User: The surface in question is a mostly helical patch on an HTH cro/C1-type domain-containing protein from Actinomycetota, rich in tyrosine and arginine, with a few greasy side chains and a polar loop beside them. A nanobody covers it. Both chains are numbered sequentially from their first residue.
Target sequence: MAKSTKVVGLDWLYRKMDEHEYSSLQAVAEACDLNRGNLYRYFTFETRPSIEVLPKLCSGLNASPLEVLTALGIQFD
Starting nanobody: QVQLVESGGGLVQVGGSLRLSCVVSGSVSSLDFIGWYRQAPGKRREMVADILPNGHIFYAGSVKGRFTISRDNAKKTSYLQMNNVKPEDTGVYYCRLDSDPDYWGQGTQVTVSS

Predicted structure:
């Protein structure tokens, strides 16, 4: 089985923030046109986002749908 | 039902220090998602410091190393310690509690003079 540990959840989000020089979770929320509290809950797996959230995350974080879904805890094996 | 009241603002000389307080009252379970924002004349309101529910803290680059956010959940109070203040720190400072919906205080004026 593949042994690389994928970065998911908030750890993934923090990496994306560093890559794009977002200085806060609020800045990410504004870039994605999402609520900051919901953004936190998506990446801590407390709330499952609706499918309409995916394009906003992809655009604001310049990430593919596969990368975003993986970061949200969806496994593709 | 939830009210935020800022205090501690005022006039401070360049290089000086000031401590702001935000007292939260009403039906609130925690201050786990609380922050400080500021608005200078003619500018948009900007994040100064944010505490996330997991304890992670963000600071605006312009204040990092000079300002410190903290909270005391028992007292339902958040603090913003402002050290080595600069003229660009002048503005109205607001506390924010994100509990869906967001709650904001009415603001406290900070004026940095030379």
């Amino acid at each position: 089985m593949a042994k690389s540990t994928k970065v998911v959840g908030l750890d993934w989000l923090y990496r994306k923030m560093d890559e794009h020089e977002y200085s806060s979770l609020q800045a990410v929320a504004e870039a994605c046109d999402l609520n900051r509290g919901n953004l936190y809950r998506y990446f801590t797996f407390e709330t499952r986002p609706s499918i309409e959230v995916l394009p906003k995350l992809c655009s604001g974080l310049n990430a593919s749908p596969l990368e975003v879904l993986t970061a949200l805890g969806i496994q593709f094996d | 039902q939830v009210q935020l009241v800022e205090s501690g603002g005022g006039l401070v000389q360049v290089g000086g220090s000031l401590r702001l307080s935000c007292v939260v009252s009403g039906s609130v379970s925690s201050l786990d998602f609380i922050g400080w924002y500021r608005q200078a004349p003619g500018k948009r309101r900007e994040m100064v410091a944010d505490i996330l529910p997991n304890g992670h803290i963000f600071y605006a680059g312009s204040v990092k190393g000079r300002f410190t956010i903290s909270r005391d959940n028992a007292k339902k109070t958040s603090y913003l310690q402002m050290n080595n203040v600069k003229p660009e720190d002048t503005g109205v400072y607001y506390c924010r509690l994100d509990s869906d919906p967001d709650y904001w205080g009415q603001g406290t004026q900070v004026t940095v003079s030379s």
What holds the two together?

Expert: Three kinds of contact. The binder's F33, L52, P53 and F58 pack on the target, mainly around L25 and Y40, with F58 reaching M17 and S24. D50 and D98 form salt bridges with the target's R36. Hydrogen bonds add to this: Y37 to R36, R96 to Q26, and N54 to Y14. The structures are computed, and so is each effect on binding, judged from how a structure prediction model scores the interface; nothing here is measured.

User: Take the mutations F33->L and F58->N together. What happens?

Expert: F33, in CDR1, packs on the target's R36, G37 and Y40, while F58, in CDR2, packs on M17 and S24. With both changed, the design is expected to be a much weaker binder, so the start remains the incumbent. Neither new side chain settles into a reliable position. Probably the loss of two aromatic rings strips away packing, though the pair can't be separated.

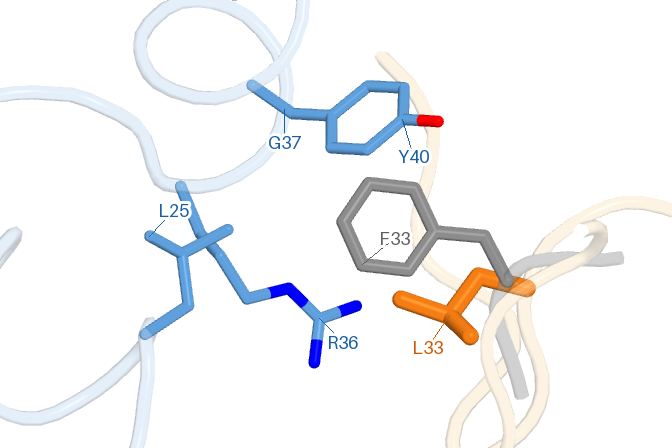
F33->L laid onto the earlier design's pose, with the old side chain in gray, the new one in orange and the target's L25, R36, G37 and Y40 in blue. Dashes in these pictures mark polar contacts in a single prediction; the discussion ignores those that don't recur across predictions.

User: And Y59->W, alone?

Expert: Y59 sits in CDR2 and has no lasting contact with the target. Even so, the mutation is expected to give a weaker binder, and the incumbent stands. W59 has no dependable placement. The contacts don't explain the drop; perhaps the bulkier ring disturbs its neighbors.

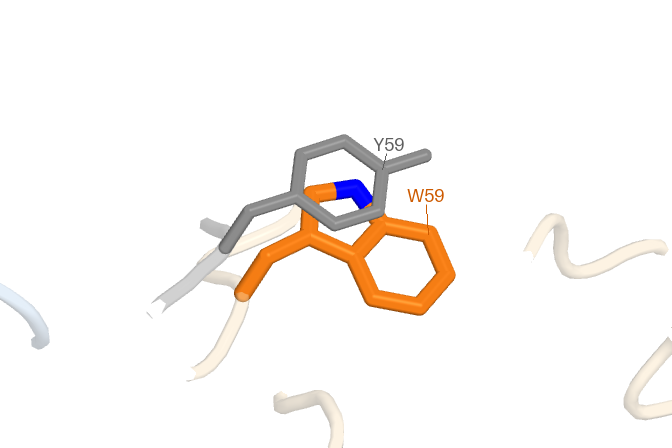
Y59->W, with no target residue close enough to be drawn.

User: Next is R96->W in CDR3. R96 hydrogen-bonds to the target's Q26 and packs on R36, although the two arginines carry like charges.

Expert: This design, too, is expected to be a weaker binder and is set aside. The model can't place W96 with confidence. Tryptophan removes the charge clash, but it also gives up arginine's polar reach toward Q26, which may matter more.

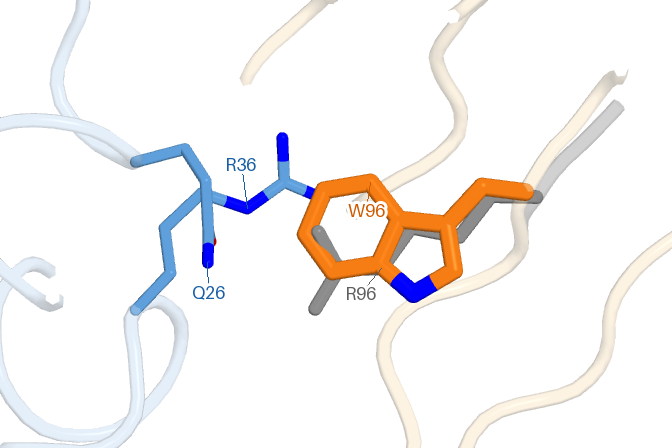
R96->W beside the target's Q26 and R36.

User: What about S30->G in CDR1 with P101->G in CDR3?

Expert: Neither old residue has a steady contact with the target. Together, the mutations are expected to make a stronger binder, and this design becomes the incumbent. The glycines touch nothing either, but the surroundings shift: the binder's L31 now packs on the target's Y40 and R41, and F33 adds L25, while N54 loses its hydrogen bond to Y14. Glycine loosens a backbone, so the loops may settle differently; which mutation matters is unknown.

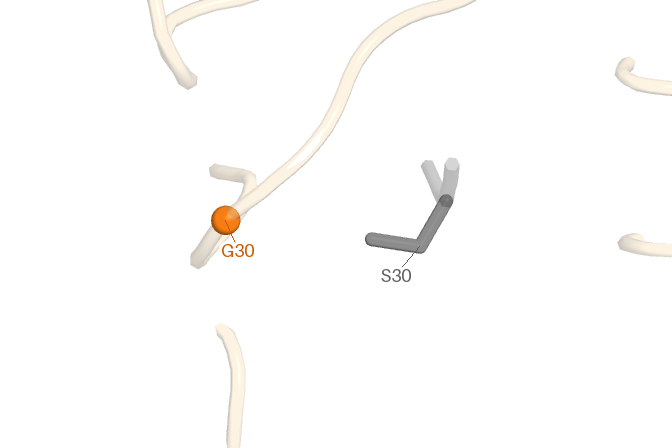
S30->G, with the old binder laid onto the new pose and no target residue close enough to be drawn.

User: On that background, try F33->L with L52->Y.

Expert: F33 now packs on the target's L25, R36, G37 and Y40, and L52, in CDR2, packs on L25 and Y40. Changing both is expected to yield a much weaker binder, so the incumbent is kept. Neither replacement finds a trustworthy position. A smaller side chain at 33 and a larger, more polar one at 52 may upset the packing around L25 and Y40, but the two effects can't be told apart.

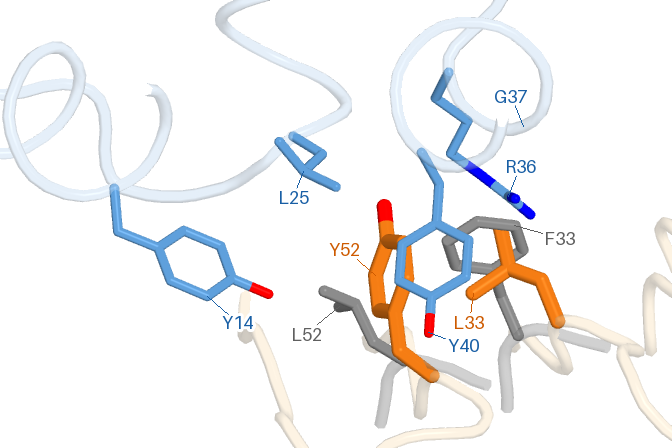
F33->L and L52->Y near the target's Y14, L25, R36, G37 and Y40.

User: Now three at once: L31->V, D50->I and F58->L.

Expert: In the incumbent, L31 packs on the target's Y40 and R41, D50 forms a salt bridge with R36, and F58 packs on Y14, M17 and S24. The triple mutant is expected to be a much weaker binder and goes no further. None of the three new side chains is placed reliably. Isoleucine can't pair with an arginine's charge, a likely part of the loss, though the other two changes may contribute.

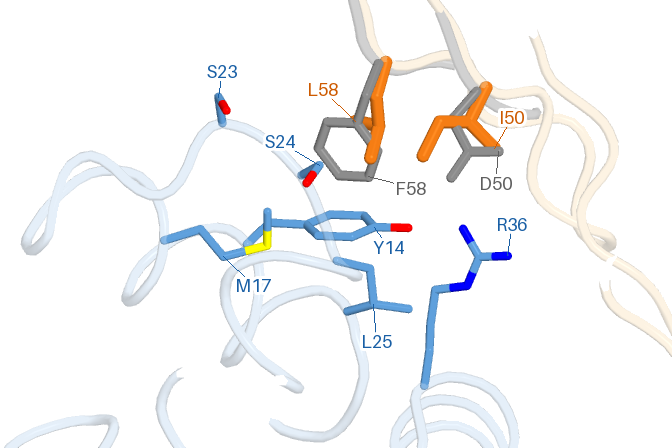
F58->L and D50->I laid onto the earlier design's pose, with the target's Y14, M17, S23, S24, L25 and R36.

User: How about P53->I and F58->M, both in CDR2?

Expert: P53 packs on the target's Y40; F58 lies against Y14, M17 and S24. A much weaker binder is expected from this pair, and the incumbent holds. Both new side chains are left without a clear position. They are still greasy, so hydrophobicity alone doesn't seem to be enough; methionine lacks the flat ring of phenylalanine, but the blame can't be divided.

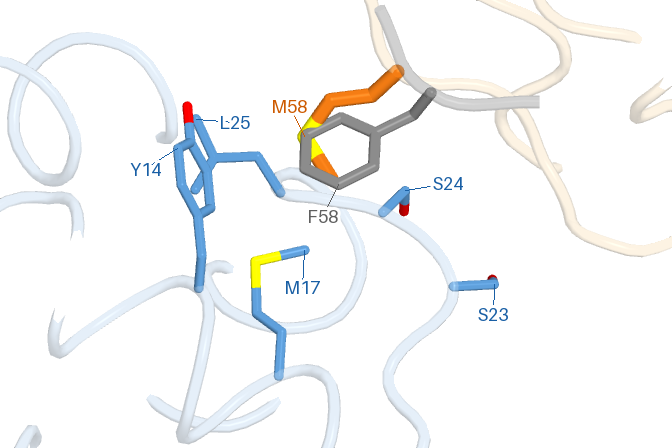
F58->M among the target's Y14, M17, S23, S24 and L25.

User: Then N54->D, a single mutation in CDR2.

Expert: N54 packs on the target's Y40 and hydrogen-bonds to it through its own backbone. With aspartate there, the design is expected to be a much stronger binder, and it takes over as the incumbent. D54 keeps the backbone bond, adds a hydrogen bond to Y14, and packs on Y14 and L10. Elsewhere, Y37 and R96 gain contacts with the target, while L31 loses its own and F33 lets go of L25. The likely reason is that a charged acid makes a strong hydrogen-bond partner for a tyrosine.

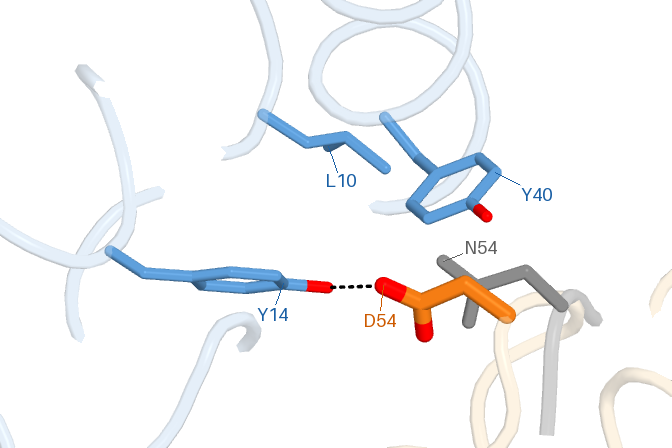
N54->D beside the target's L10, Y14 and Y40.

User: Three loop mutations next: L31->I in CDR1, with S99->F and D100->G in CDR3.

Expert: L31 and D100 have no steady contact with the target at this point, and S99 only grazes R41. The combination is expected to be a much stronger binder and becomes the incumbent. Yet none of the new residues touches the target steadily. Nearby, the binder's D102 gains a hydrogen bond to the target's N35, while M47 loses S24 and F58 loses Y14. Such modest changes don't account for the size of the gain, and no single mutation can be credited.

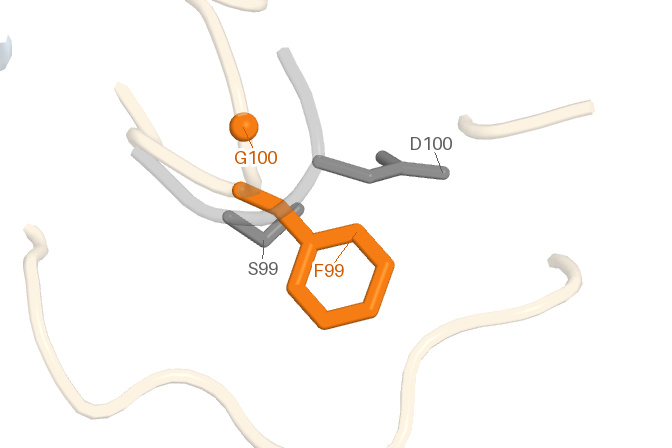
S99->F and D100->G, with no target residue close enough to be drawn.

User: P53->E with F58->Y?

Expert: P53 packs on the target's Y40, and F58 on M17 and S24. This pair is expected to make a much weaker binder, leaving the incumbent in place. The model is unsure where either new side chain goes. Glutamate's charge is a poor match for packing against a tyrosine ring, which may be part of it, but Y58 changed at the same time.

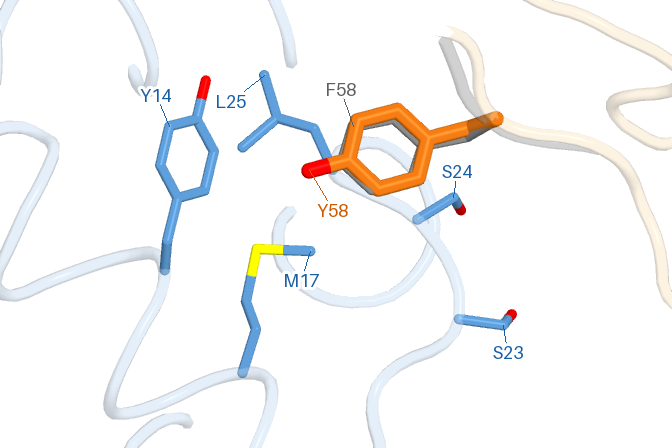
F58->Y laid onto the earlier design's pose, with the target's Y14, M17, S23, S24 and L25.

User: What if F33->L is combined with D54->E?

Expert: F33 packs on the target's R36, G37 and Y40. D54 packs on and hydrogen-bonds to Y14, and its backbone bonds to Y40. The double mutant is expected to be a much weaker binder and is dropped. L33 still packs on R36 and Y40 but loses G37. E54 hydrogen-bonds to both Y14 and Y40, without the packing or the backbone bond. Glutamate has the same charge but is longer, so it may not sit as snugly; leucine's share is unknown.

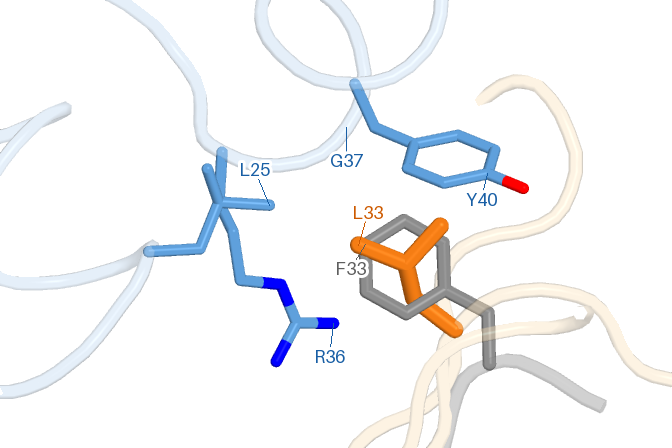
F33->L with the target's L25, R36, G37 and Y40.

User: D50->G, on its own?

Expert: D50 packs on the target's R36 and forms a salt bridge with it. Without that side chain, the design is expected to be a much weaker binder, so the incumbent stays. Glycine has no charge to offer R36, the probable cause, and its position is itself uncertain.

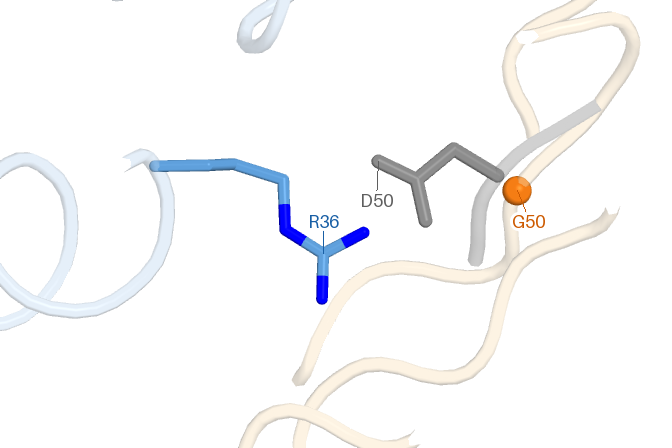
D50->G laid onto the earlier design's pose, with the target's R36.

User: And P53->G alone?

Expert: P53 packs on the target's Y40. Its replacement is expected to leave a weaker binder, though the fall is smaller than for D50->G; the incumbent is unchanged. G53 merely brushes Y40, and F58 regaining Y14 doesn't appear to compensate. The lost packing surface is the likely reason.

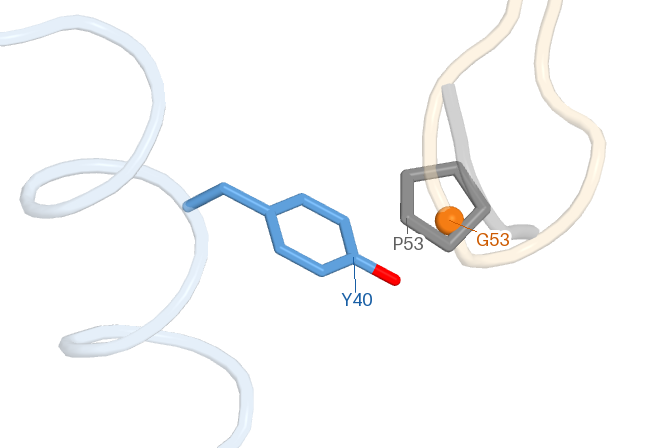
P53->G beside the target's Y40.

User: Now D50->L, P53->G and Y59->D together.

Expert: D50 pairs with the target's R36, P53 packs on Y40, and Y59 just touches S23. All three mutations together are expected to produce a much weaker binder, and the incumbent remains. No new side chain is placed with confidence. Leucine, like glycine, can't answer R36's charge, which may explain much of the loss, though not provably in a triple change.

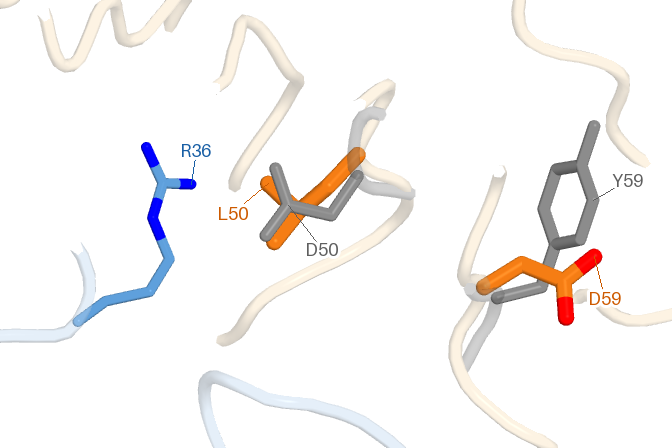
D50->L and Y59->D laid onto the earlier design's pose, with the target's R36.

User: What about tyrosine at two positions, F33->Y and F58->Y?

Expert: F33 packs on the target's R36, G37 and Y40, and F58 on M17 and S24. The result is expected to be a weaker binder, so the incumbent carries on. Surprisingly, both tyrosines keep those contacts, and Y33 even adds a hydrogen bond to R36's backbone. The contacts don't explain the drop; burying extra polar groups may carry a cost.

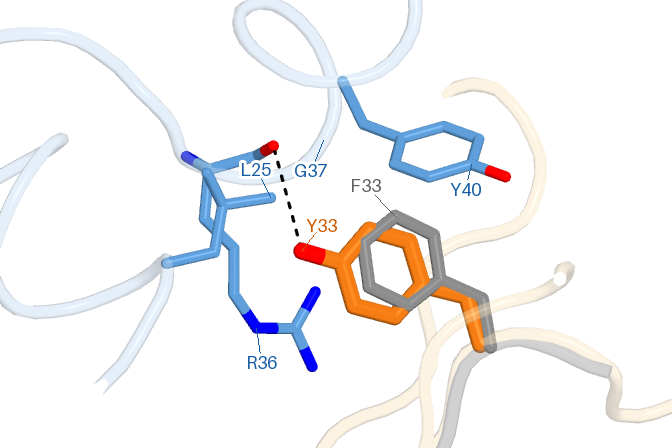
F33->Y near the target's L25, R36, G37 and Y40.

User: And F58->D with Y59->W?

Expert: F58 packs on the target's M17 and S24, while Y59 barely reaches S23. This design is expected to be a much weaker binder, and the incumbent is retained. D58 still packs on S24 and hydrogen-bonds to L25's backbone but loses M17; W59 gains nothing. D98 picks up a salt bridge with R36, yet M47 loses Q26. A small charged side chain is a poor substitute for a greasy ring beside methionine, though W59 may add to the harm.

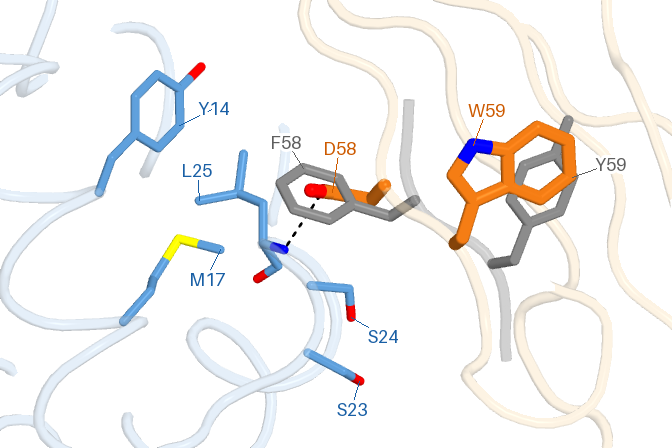
F58->D and Y59->W near the target's Y14, M17, S23, S24 and L25.

User: Which design is best overall, and what does this target want from a binder?

Expert: The best is the incumbent that carries S30->G, L31->I, N54->D, S99->F, D100->G and P101->G, expected to be a much stronger binder than the start.
Final nanobody: QVQLVESGGGLVQVGGSLRLSCVVSGSVSGIDFIGWYRQAPGKRREMVADILPDGHIFYAGSVKGRFTISRDNAKKTSYLQMNNVKPEDTGVYYCRLDFGGDYWGQGTQVTVSS

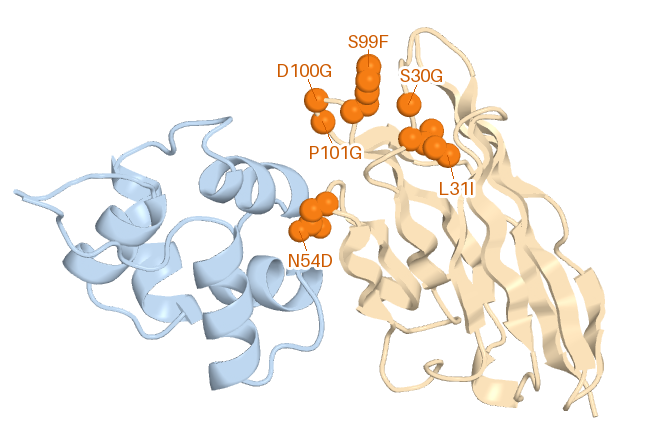
The whole final complex, with the target in pale blue, the binder in pale orange and the side chains that differ from the start as orange spheres.

The predictions favor an acid at binder position 50 to pair with the target's R36: glycine alone is costly, and isoleucine and leucine fail in combinations. At 54 they favor aspartate, facing Y14 and Y40, over asparagine; glutamate was tried only alongside F33->L. Position 96 suits arginine, near Q26, better than tryptophan.

Keep proline at 53 against Y40, since glycine alone is predicted to weaken binding. Phenylalanine looks best at 33, over R36, G37 and Y40, and at 58, by M17 and S24. Every replacement there lost, but always in company, so that advice is less certain, as is keeping leucine at 52. Tyrosine at 59 is worth leaving alone despite its faint contact.

Loop residues that hardly touch the target can still matter: the changes at 30 and 101, then at 31, 99 and 100, are predicted to help as groups, for reasons the contacts don't settle. Above all, avoid removing the charge at 50 or trading the aromatic rings for smaller or polar side chains.